The target is a carboxypeptidase-like regulatory domain-containing protein from Bacteroides.

Target sequence: MSTLAQAQSITVKGNVVDSNGEPLIGVTITEHNTTNGAITDINGNFSITCAKGATLKFSYIGYKDVIKTATGTNLKVVLTEDSQALDEVVVVGYGTQKK

Starting minibinder: SKEKIRRMFNQIVKLIAMTAEIRQLRAQGKGSAETRKRAFEIAKNHMKIRSQIYKELDDDDDDDPEVRRRIRRVIKRLDKRFFEIFDLILKNQ

Predicted complex (target, then binder):
Amino acid sequence: MSTLAQAQSITVKGNVVDSNGEPLIGVTITEHNTTNGAITDINGNFSITCAKGATLKFSYIGYKDVIKTATGTNLKVVLTEDSQALDEVVVVGYGTQKK
Amino acid sequence: SKEKIRRMFNQIVKLIAMTAEIRQLRAQGKGSAETRKRAFEIAKNHMKIRSQIYKELDDDDDDDPEVRRRIRRVIKRLDKRFFEIFDLILKNQ
């Protein structure tokens, strides 16, 4: 009753999409404090075997990181674009707009 | 084929890495000729990898039009992000 999660391994599968539901290819999933990781495939699917209860970080260029806990065997993860990567000032100007 | 899709996936991962590289270069470099030279070198490699993926996509009798569509969409997205950052470097932004 009290020790069940301590040494258990779990395989977490899931799908990573953007805010429009489009699968995201090449998202990195990392297990915190380990070298264990995975990457989403051509359909946005991933599979990672990790410690039950592990912290998983989903990272993608131009998107905000998402943190999930490995408690289930199926995850749907939605990544939201990082507003700094989509700053329209980039397109308009020249000067660094000294922030 | 399965091997062809694996090659294209590995090349997409390289494009993702190059977009991260150009972003890092912008964050650390500022306005130097060396920074611009490195940006052009990264852009040259980006375009080379992009071209290789398109060649694989056009090579034939492939199986799954939905997979091809997804790959093209991902490449367009990465290309847009890469060149947005590249343009910032050229404008000393």

All structures and effects described here come from computation, and none has been measured experimentally.

## Round 1: E34A

Binder E34 sits in helix 2 and has no lasting contact with the target. In the model, E34A makes the binder no more or less sticky. The alanine touches nothing either, which probably explains the indifference, although binder I85 picks up target L86. The starting design remains the running best.

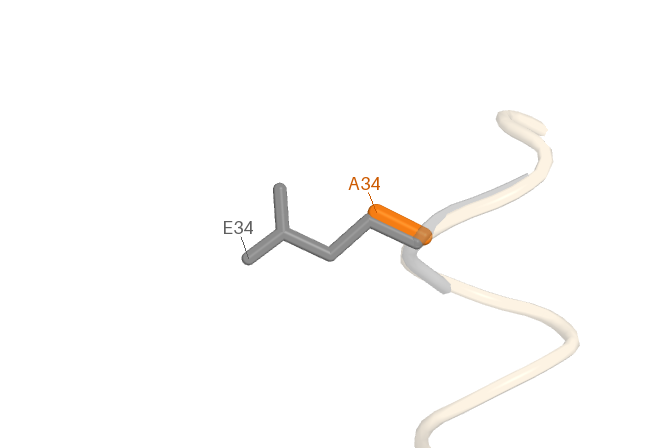
E34A, with no target residue near enough to draw; close-ups show old side chains in gray, new ones in orange and target residues in blue. Throughout, dashed lines are the polar contacts of just the one model drawn; a bond that most other predictions lack is treated as absent in the text.

## Round 2: L88V

Binder L88, late in helix 3, only grazes target V90. What is modeled here is L88V, and it appears to impair binding. The variant cannot be placed reliably on the target, and so faint an original contact does not explain why. The change is dropped.

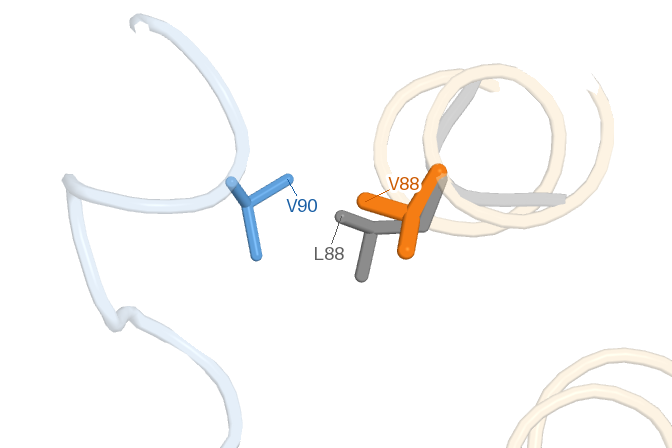
L88V beside target V90.

## Round 3: F9Y, I16V, Q93N

In binder helix 1, F9 lies against target I25, I39, T40 and D41, and I16 against target G26. The binder's terminal Q93 has no regular partner. Together, F9Y, I16V and Q93N are predicted to make the binder less potent, with no dependable docking position. Shortening I16 could loosen the fit over the glycine, but the changes cannot be separated, and none is kept.

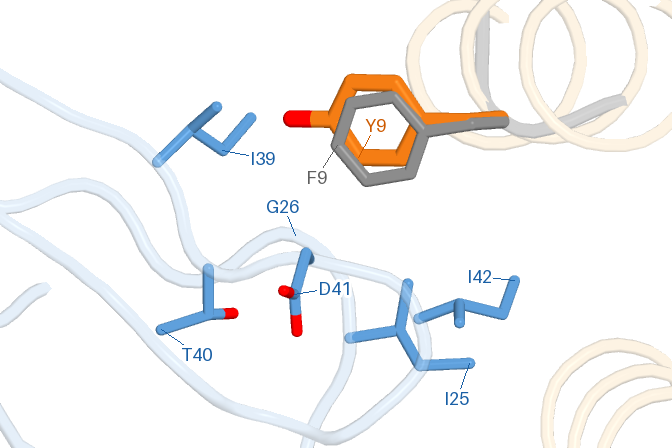
F9Y among target I25, I39, T40 and D41.

## Round 4: I12S, R70E, L88A

Binder I12 brushes target I25 and I42, and binder L88 brushes V90. Binder R70, in helix 3, rests on target P23 and hydrogen-bonds to N43. With I12S, R70E and L88A, the modeled binder is less sticky and finds no clear placement. Lost hydrophobic surface or a new negative charge near target E22 could be responsible. The set is discarded.

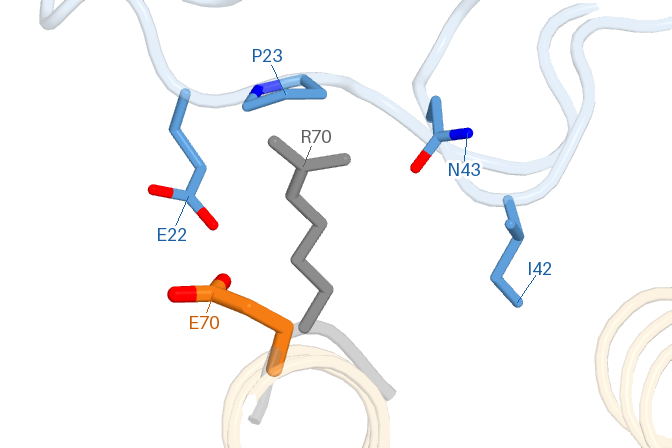
R70E near target E22, P23 and N43.

## Round 5: I12Y, Q93Y

Binder I12 lightly touches target I25 and I42, while binder Q93 is free. Modeling I12Y with Q93Y suggests impaired binding, and the geometry of the complex becomes uncertain. A tyrosine may be too bulky at position 12, though the terminal change could also contribute. Neither is retained.

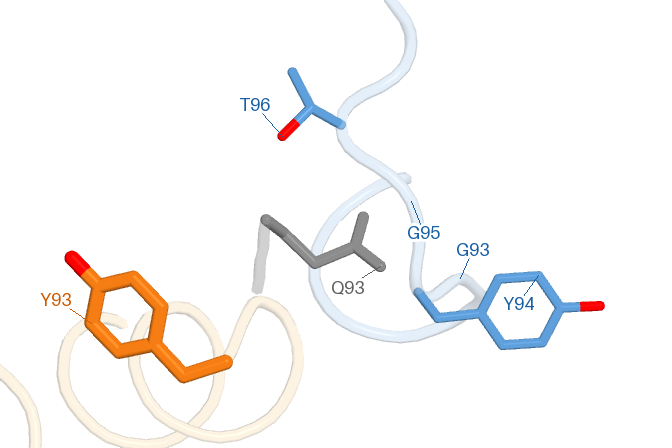
Q93Y near target G93, Y94, G95 and T96.

## Round 6: I12V

This time the only change is at binder I12, on the edge of target I25 and I42. I12V leaves the binder neither more nor less potent in the prediction. Valine still skims target I25, so a slightly smaller branched hydrophobe seems adequate. The running best keeps its isoleucine.

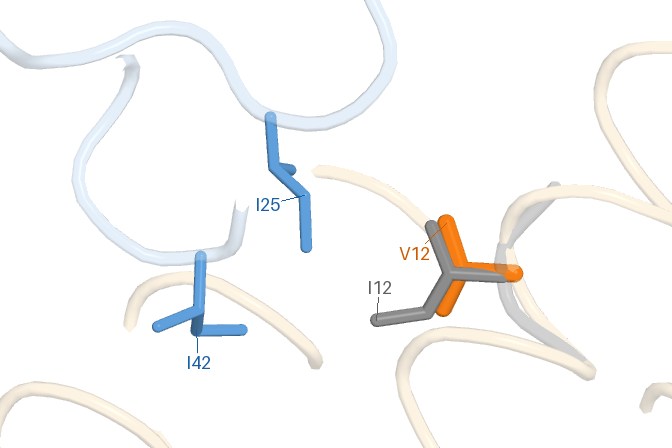
I12V beside target I25 and I42.

## Round 7: L78V, Q93L

Binder L78, in helix 3, just reaches target I61, and binder Q93 has no fixed partner. L78V and Q93L give a binder predicted to be less sticky, with no trustworthy pose. Valine is shorter than leucine and less comfortable in a helix, which might matter, but its effect is not isolated. Both changes are dropped.

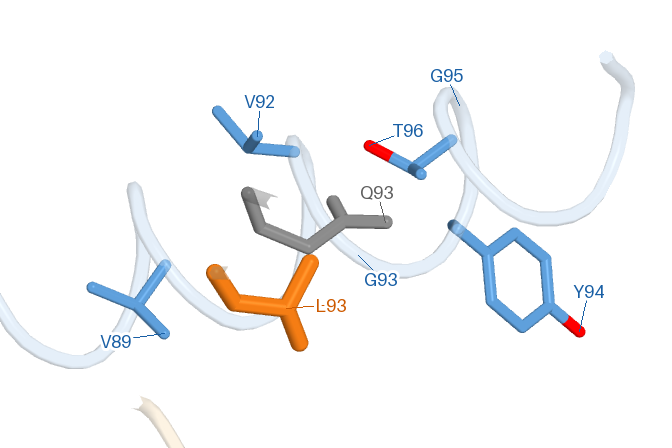
Q93L near target V92, G93 and Y94.

## Round 8: A20V, R70E, R73Q

Binder A20, in helix 1, grazes target I61. Binder R70 meets target P23 and N43, and binder R73 forms a salt bridge with target E22. The combination of A20V, R70E and R73Q appears to impair binding in the model, leaving the placement unresolved. Removing positive charge and adding an acid beside target E22 is a plausible cause, consistent with round 4, although R70E is never tested alone. Nothing carries forward.

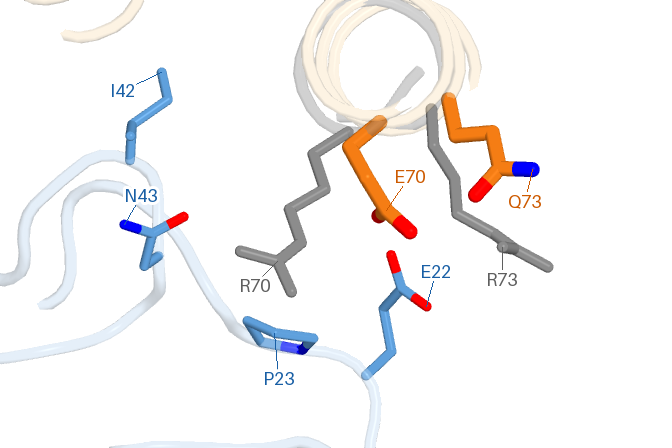
R70E and R73Q near target E22, P23 and N43.

## Round 9: R23V, Q93I

Binder R23, in helix 1, leans on target I61, while binder Q93 makes no consistent contact. R23V with Q93I leaves predicted potency about where it was. Valine also meets target I61, and the new terminal isoleucine stays unengaged. This suggests that position 23 contributes through its carbon atoms more than its charge. The running best is unchanged.

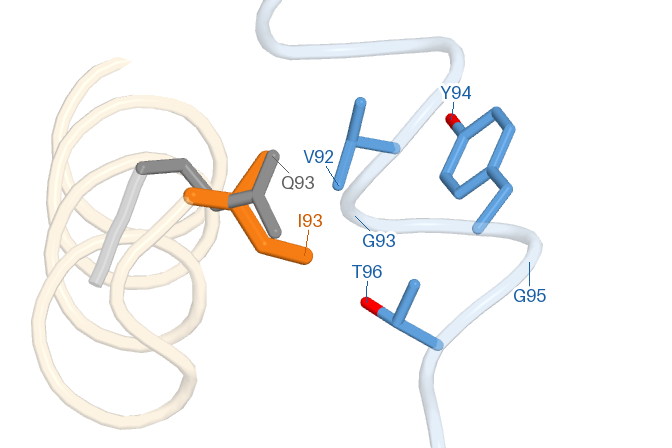
Q93I near target V92, G93 and Y94.

## Round 10: R81Y, K91A

In binder helix 3, R81 lies against target Y63 and hydrogen-bonds to it, and K91 rests on target Y94. With R81Y and K91A, the binder is predicted to be much stickier. Y81 settles against target G62 and L86, while A91 has no lasting partner. A flat ring can cover the exposed backbone of a glycine, so the tyrosine is the tempting explanation, but the gain belongs to the pair. Both changes enter the running best.

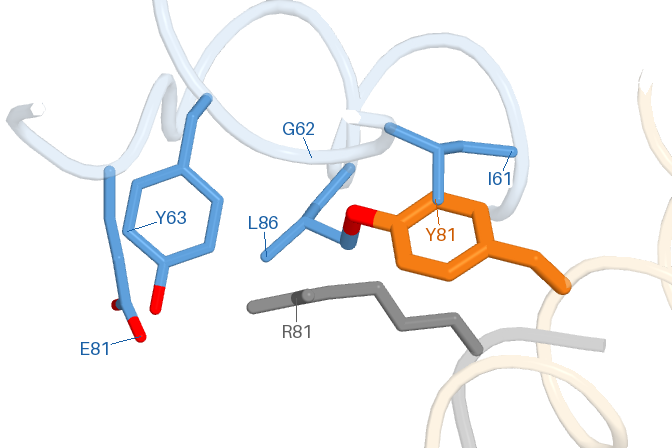
R81Y among target I61, G62, Y63 and L86.

## Round 11: F9L, Y81H, E84N

Binder F9 covers target I25, T40 and D41, binder Y81 meets target G62 and L86, and binder E84, in helix 3, touches target V89. The changes modeled are F9L, Y81H and E84N, and they appear to impair binding severely. No reliable complex emerges. Shrinking both aromatic side chains probably gives up too much buried surface, though their shares are unknown. The set is rejected.

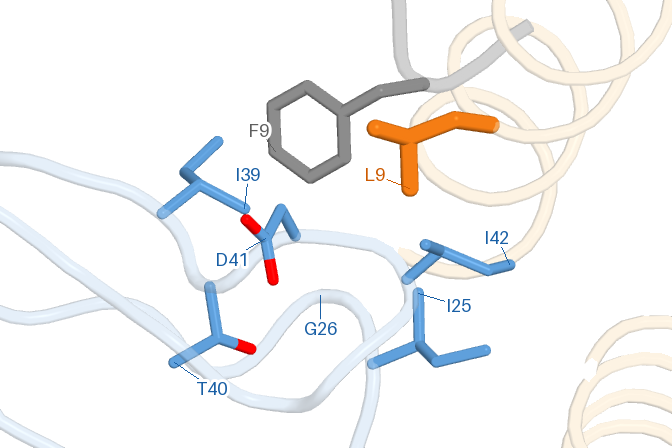
F9L among target I25, T40 and D41.

## Round 12: T19A

Binder T19, in helix 1, sits against target I61. T19A makes the binder far more potent in the prediction. Alanine keeps that contact, binder I12 now presses on target I25, and binder L88 meets V89, while binder Y81 loses L86. Alanine favors helices and puts no hydroxyl against the hydrophobic I61, so it likely lets helix 1 seat better. T19A joins the running best.

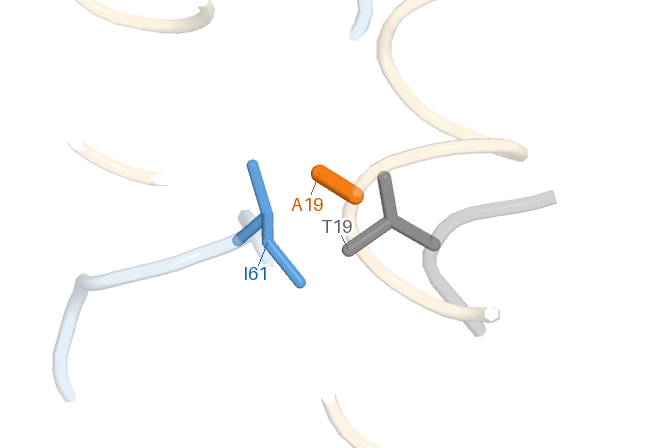
T19A beside target I61.

## Round 13: F9R

Binder F9 now spans target I25 and the stretch from I39 to I42. F9R makes the modeled binder less sticky. Arginine hydrogen-bonds to the backbone of target I39 and T40 and still touches I39, and binder R77 gains target Y60. However, position 9 gives up target I25, D41 and I42, and the new hydrogen bonds apparently cannot replace the ring's broad coverage. F9 stays.

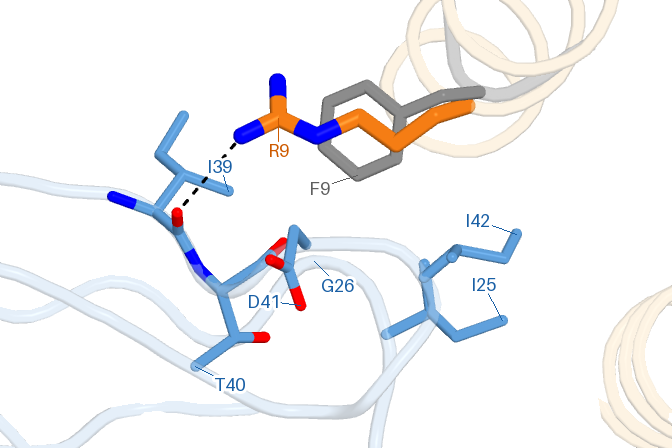
F9R among target I25, I39, T40 and I42.

## Round 14: R23K, N92L

Binder R23 rests on target I61, and binder N92, in the tail, has no regular contact. Modeled together, R23K and N92L appear to leave binding unaffected. Lysine only brushes target I61, L92 stays free, and binder R73 loses its salt bridge to target E22. Position 23 again looks tolerant, and that bridge seems dispensable here. Neither change is adopted.

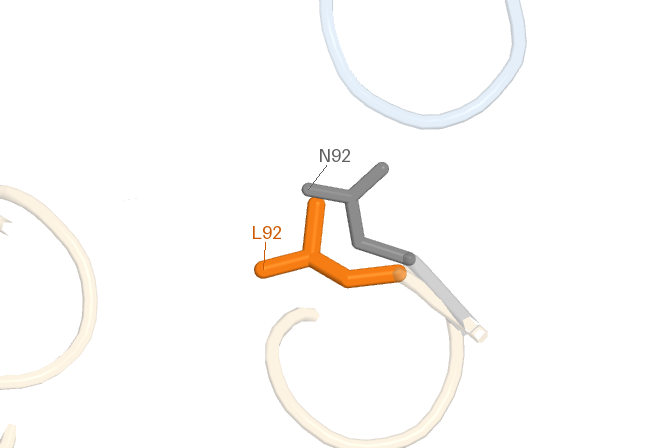
N92L, with no target residue near enough to draw.

## Round 15: E56D, V74S, L88K

Binder E56, in helix 2, does not engage the target. In helix 3, binder V74 contacts target I25, and binder L88 contacts V89. E56D, V74S and L88K together are predicted to make the binder more potent.

S74 only skims target I25 and Y60, and neither D56 nor K88 has a steady partner. Elsewhere, binder I16 gains target Y60, binder R70 lies against N43, and binder R77 takes over the salt bridge to target D18 from R73. Binder F9 loses target T40. A smaller residue at 74 may let the helices resettle, but no single change can be credited. All three enter the running best.

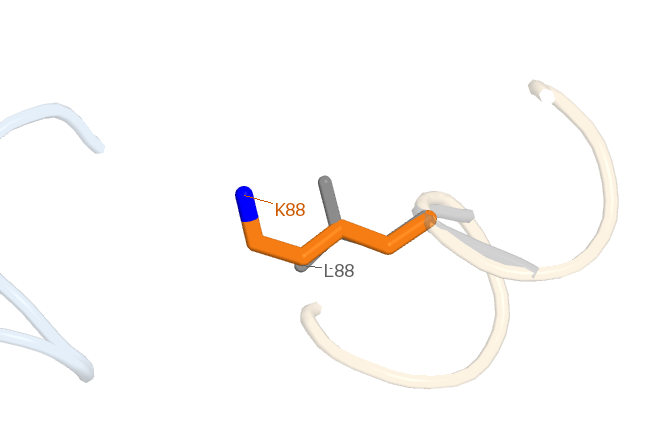
L88K, with no target residue near enough to draw.

## Round 16: F9Y, V13L, N92L

Binder F9 contacts target I25, I39, D41 and I42. Binder V13, a helical turn away, grazes I39, and binder N92 is free. With F9Y, V13L and N92L, the binder is no more or less sticky in the model. Y9 retains target I25, D41 and I42 and hydrogen-bonds to the T40 backbone. L13 brushes target G26 and I39, and L92 touches nothing. Keeping the ring seems sufficient, hinting that F9Y was not the main problem in round 3, although the background differs. The running best stands.

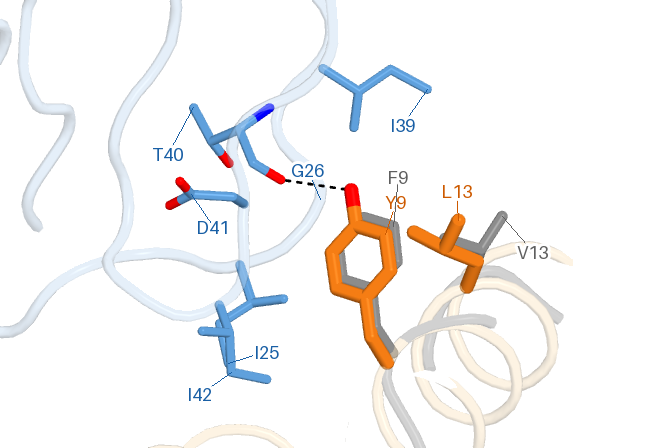
F9Y and V13L near target I25, G26, I39 and T40.

## Round 17: A19M, I71V

Binder A19 sits against target I61, and binder I71, in helix 3, against target I42. Modeling A19M with I71V points to greatly impaired binding. Both new residues keep their partners, but the binder shifts. Binder I16 loses target Y60 and I61, and binder R73 loses E22, while F9 and Y81 regain target T40 and L86, respectively. Methionine may wedge helix 1 away, which would fit round 12, though I71V could share the blame. Both are dropped.

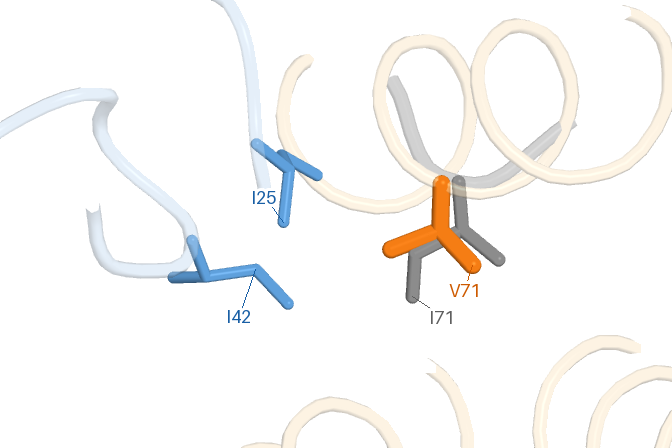
I71V near target I25 and I42.

## Round 18: R69Y, I71E, E84M

In binder helix 3, R69 forms a salt bridge with target E22, I71 contacts target I42, and E84 grazes target L86. R69Y, I71E and E84M make the binder far less potent in the prediction.

Y69 has no lasting partner, and E71 puts a carboxylate against the hydrophobic target I42. Binder R70 also loses its packing against target N43, and binder R77 loses L24. M84 reaches target A85, E88 and V89, and other contacts appear nearby, but these probably cannot offset a lost salt bridge and a poorly placed charge. None is kept.

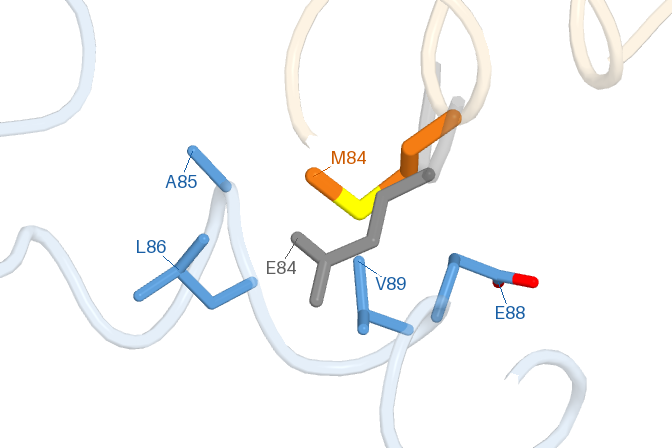
E84M near target A85, L86, E88 and V89.

## Round 19: I12M

Binder I12 presses on target I25. With I12M, the modeled binder is less sticky. Methionine still meets target I25, and binder F9 regains T40, but binder R77 loses Y60. Since valine was tolerated earlier, this spot may prefer a compact, branched hydrophobe to a long, flexible one. I12 stays.

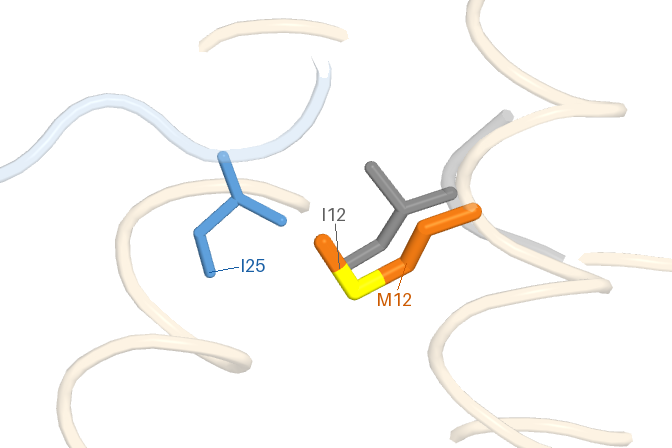
I12M beside target I25.

## The overall best

The best design comes from round 15 and carries T19A, E56D, V74S, R81Y, L88K and K91A. It is predicted to bind far better than the start, with a confidently modeled interface.

Final sequence: SKEKIRRMFNQIVKLIAMAAEIRQLRAQGKGSAETRKRAFEIAKNHMKIRSQIYKDLDDDDDDDPEVRRRIRRSIKRLDKYFFEIFDKILANQ

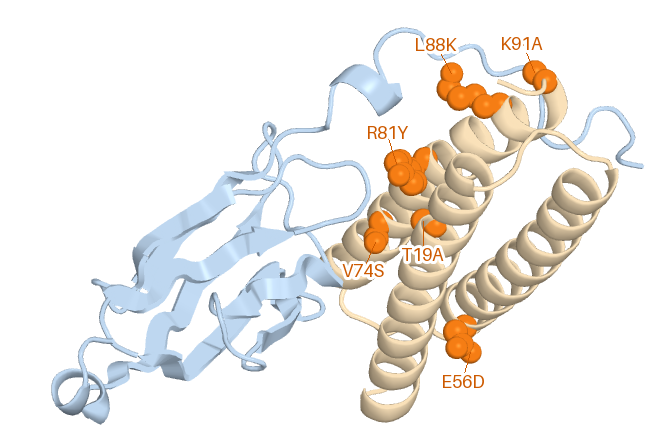
The final complex, with the target in pale blue, the binder in pale orange and side chains that differ from the start as orange spheres.

The predictions favor hydrophobic coverage of target I25, I39 and I42. That means an aromatic ring at binder position 9, a compact branched residue at 12 and, less certainly, isoleucine at 71, with binder I5 also covering target I42. Around target G26, Y60, I61 and G62, they favor binder I16, a small alanine at 19 and tyrosine at 81. Only the alanine's benefit is isolated, and neighboring position 23 is permissive.

Along the target's D18 and E22 edge, the favored design keeps arginines in helix 3. Binder R69 pairs with target E22, R73 lies against it, R70 hydrogen-bonds to N43, and R77 links D18 and Y63.

The predictions disfavor arginine at binder position 9 and methionine at 12. On the weaker evidence of combined changes, they also disfavor bulk at 19, acids at 70 or 71, and shrinking the rings at 9 and 81.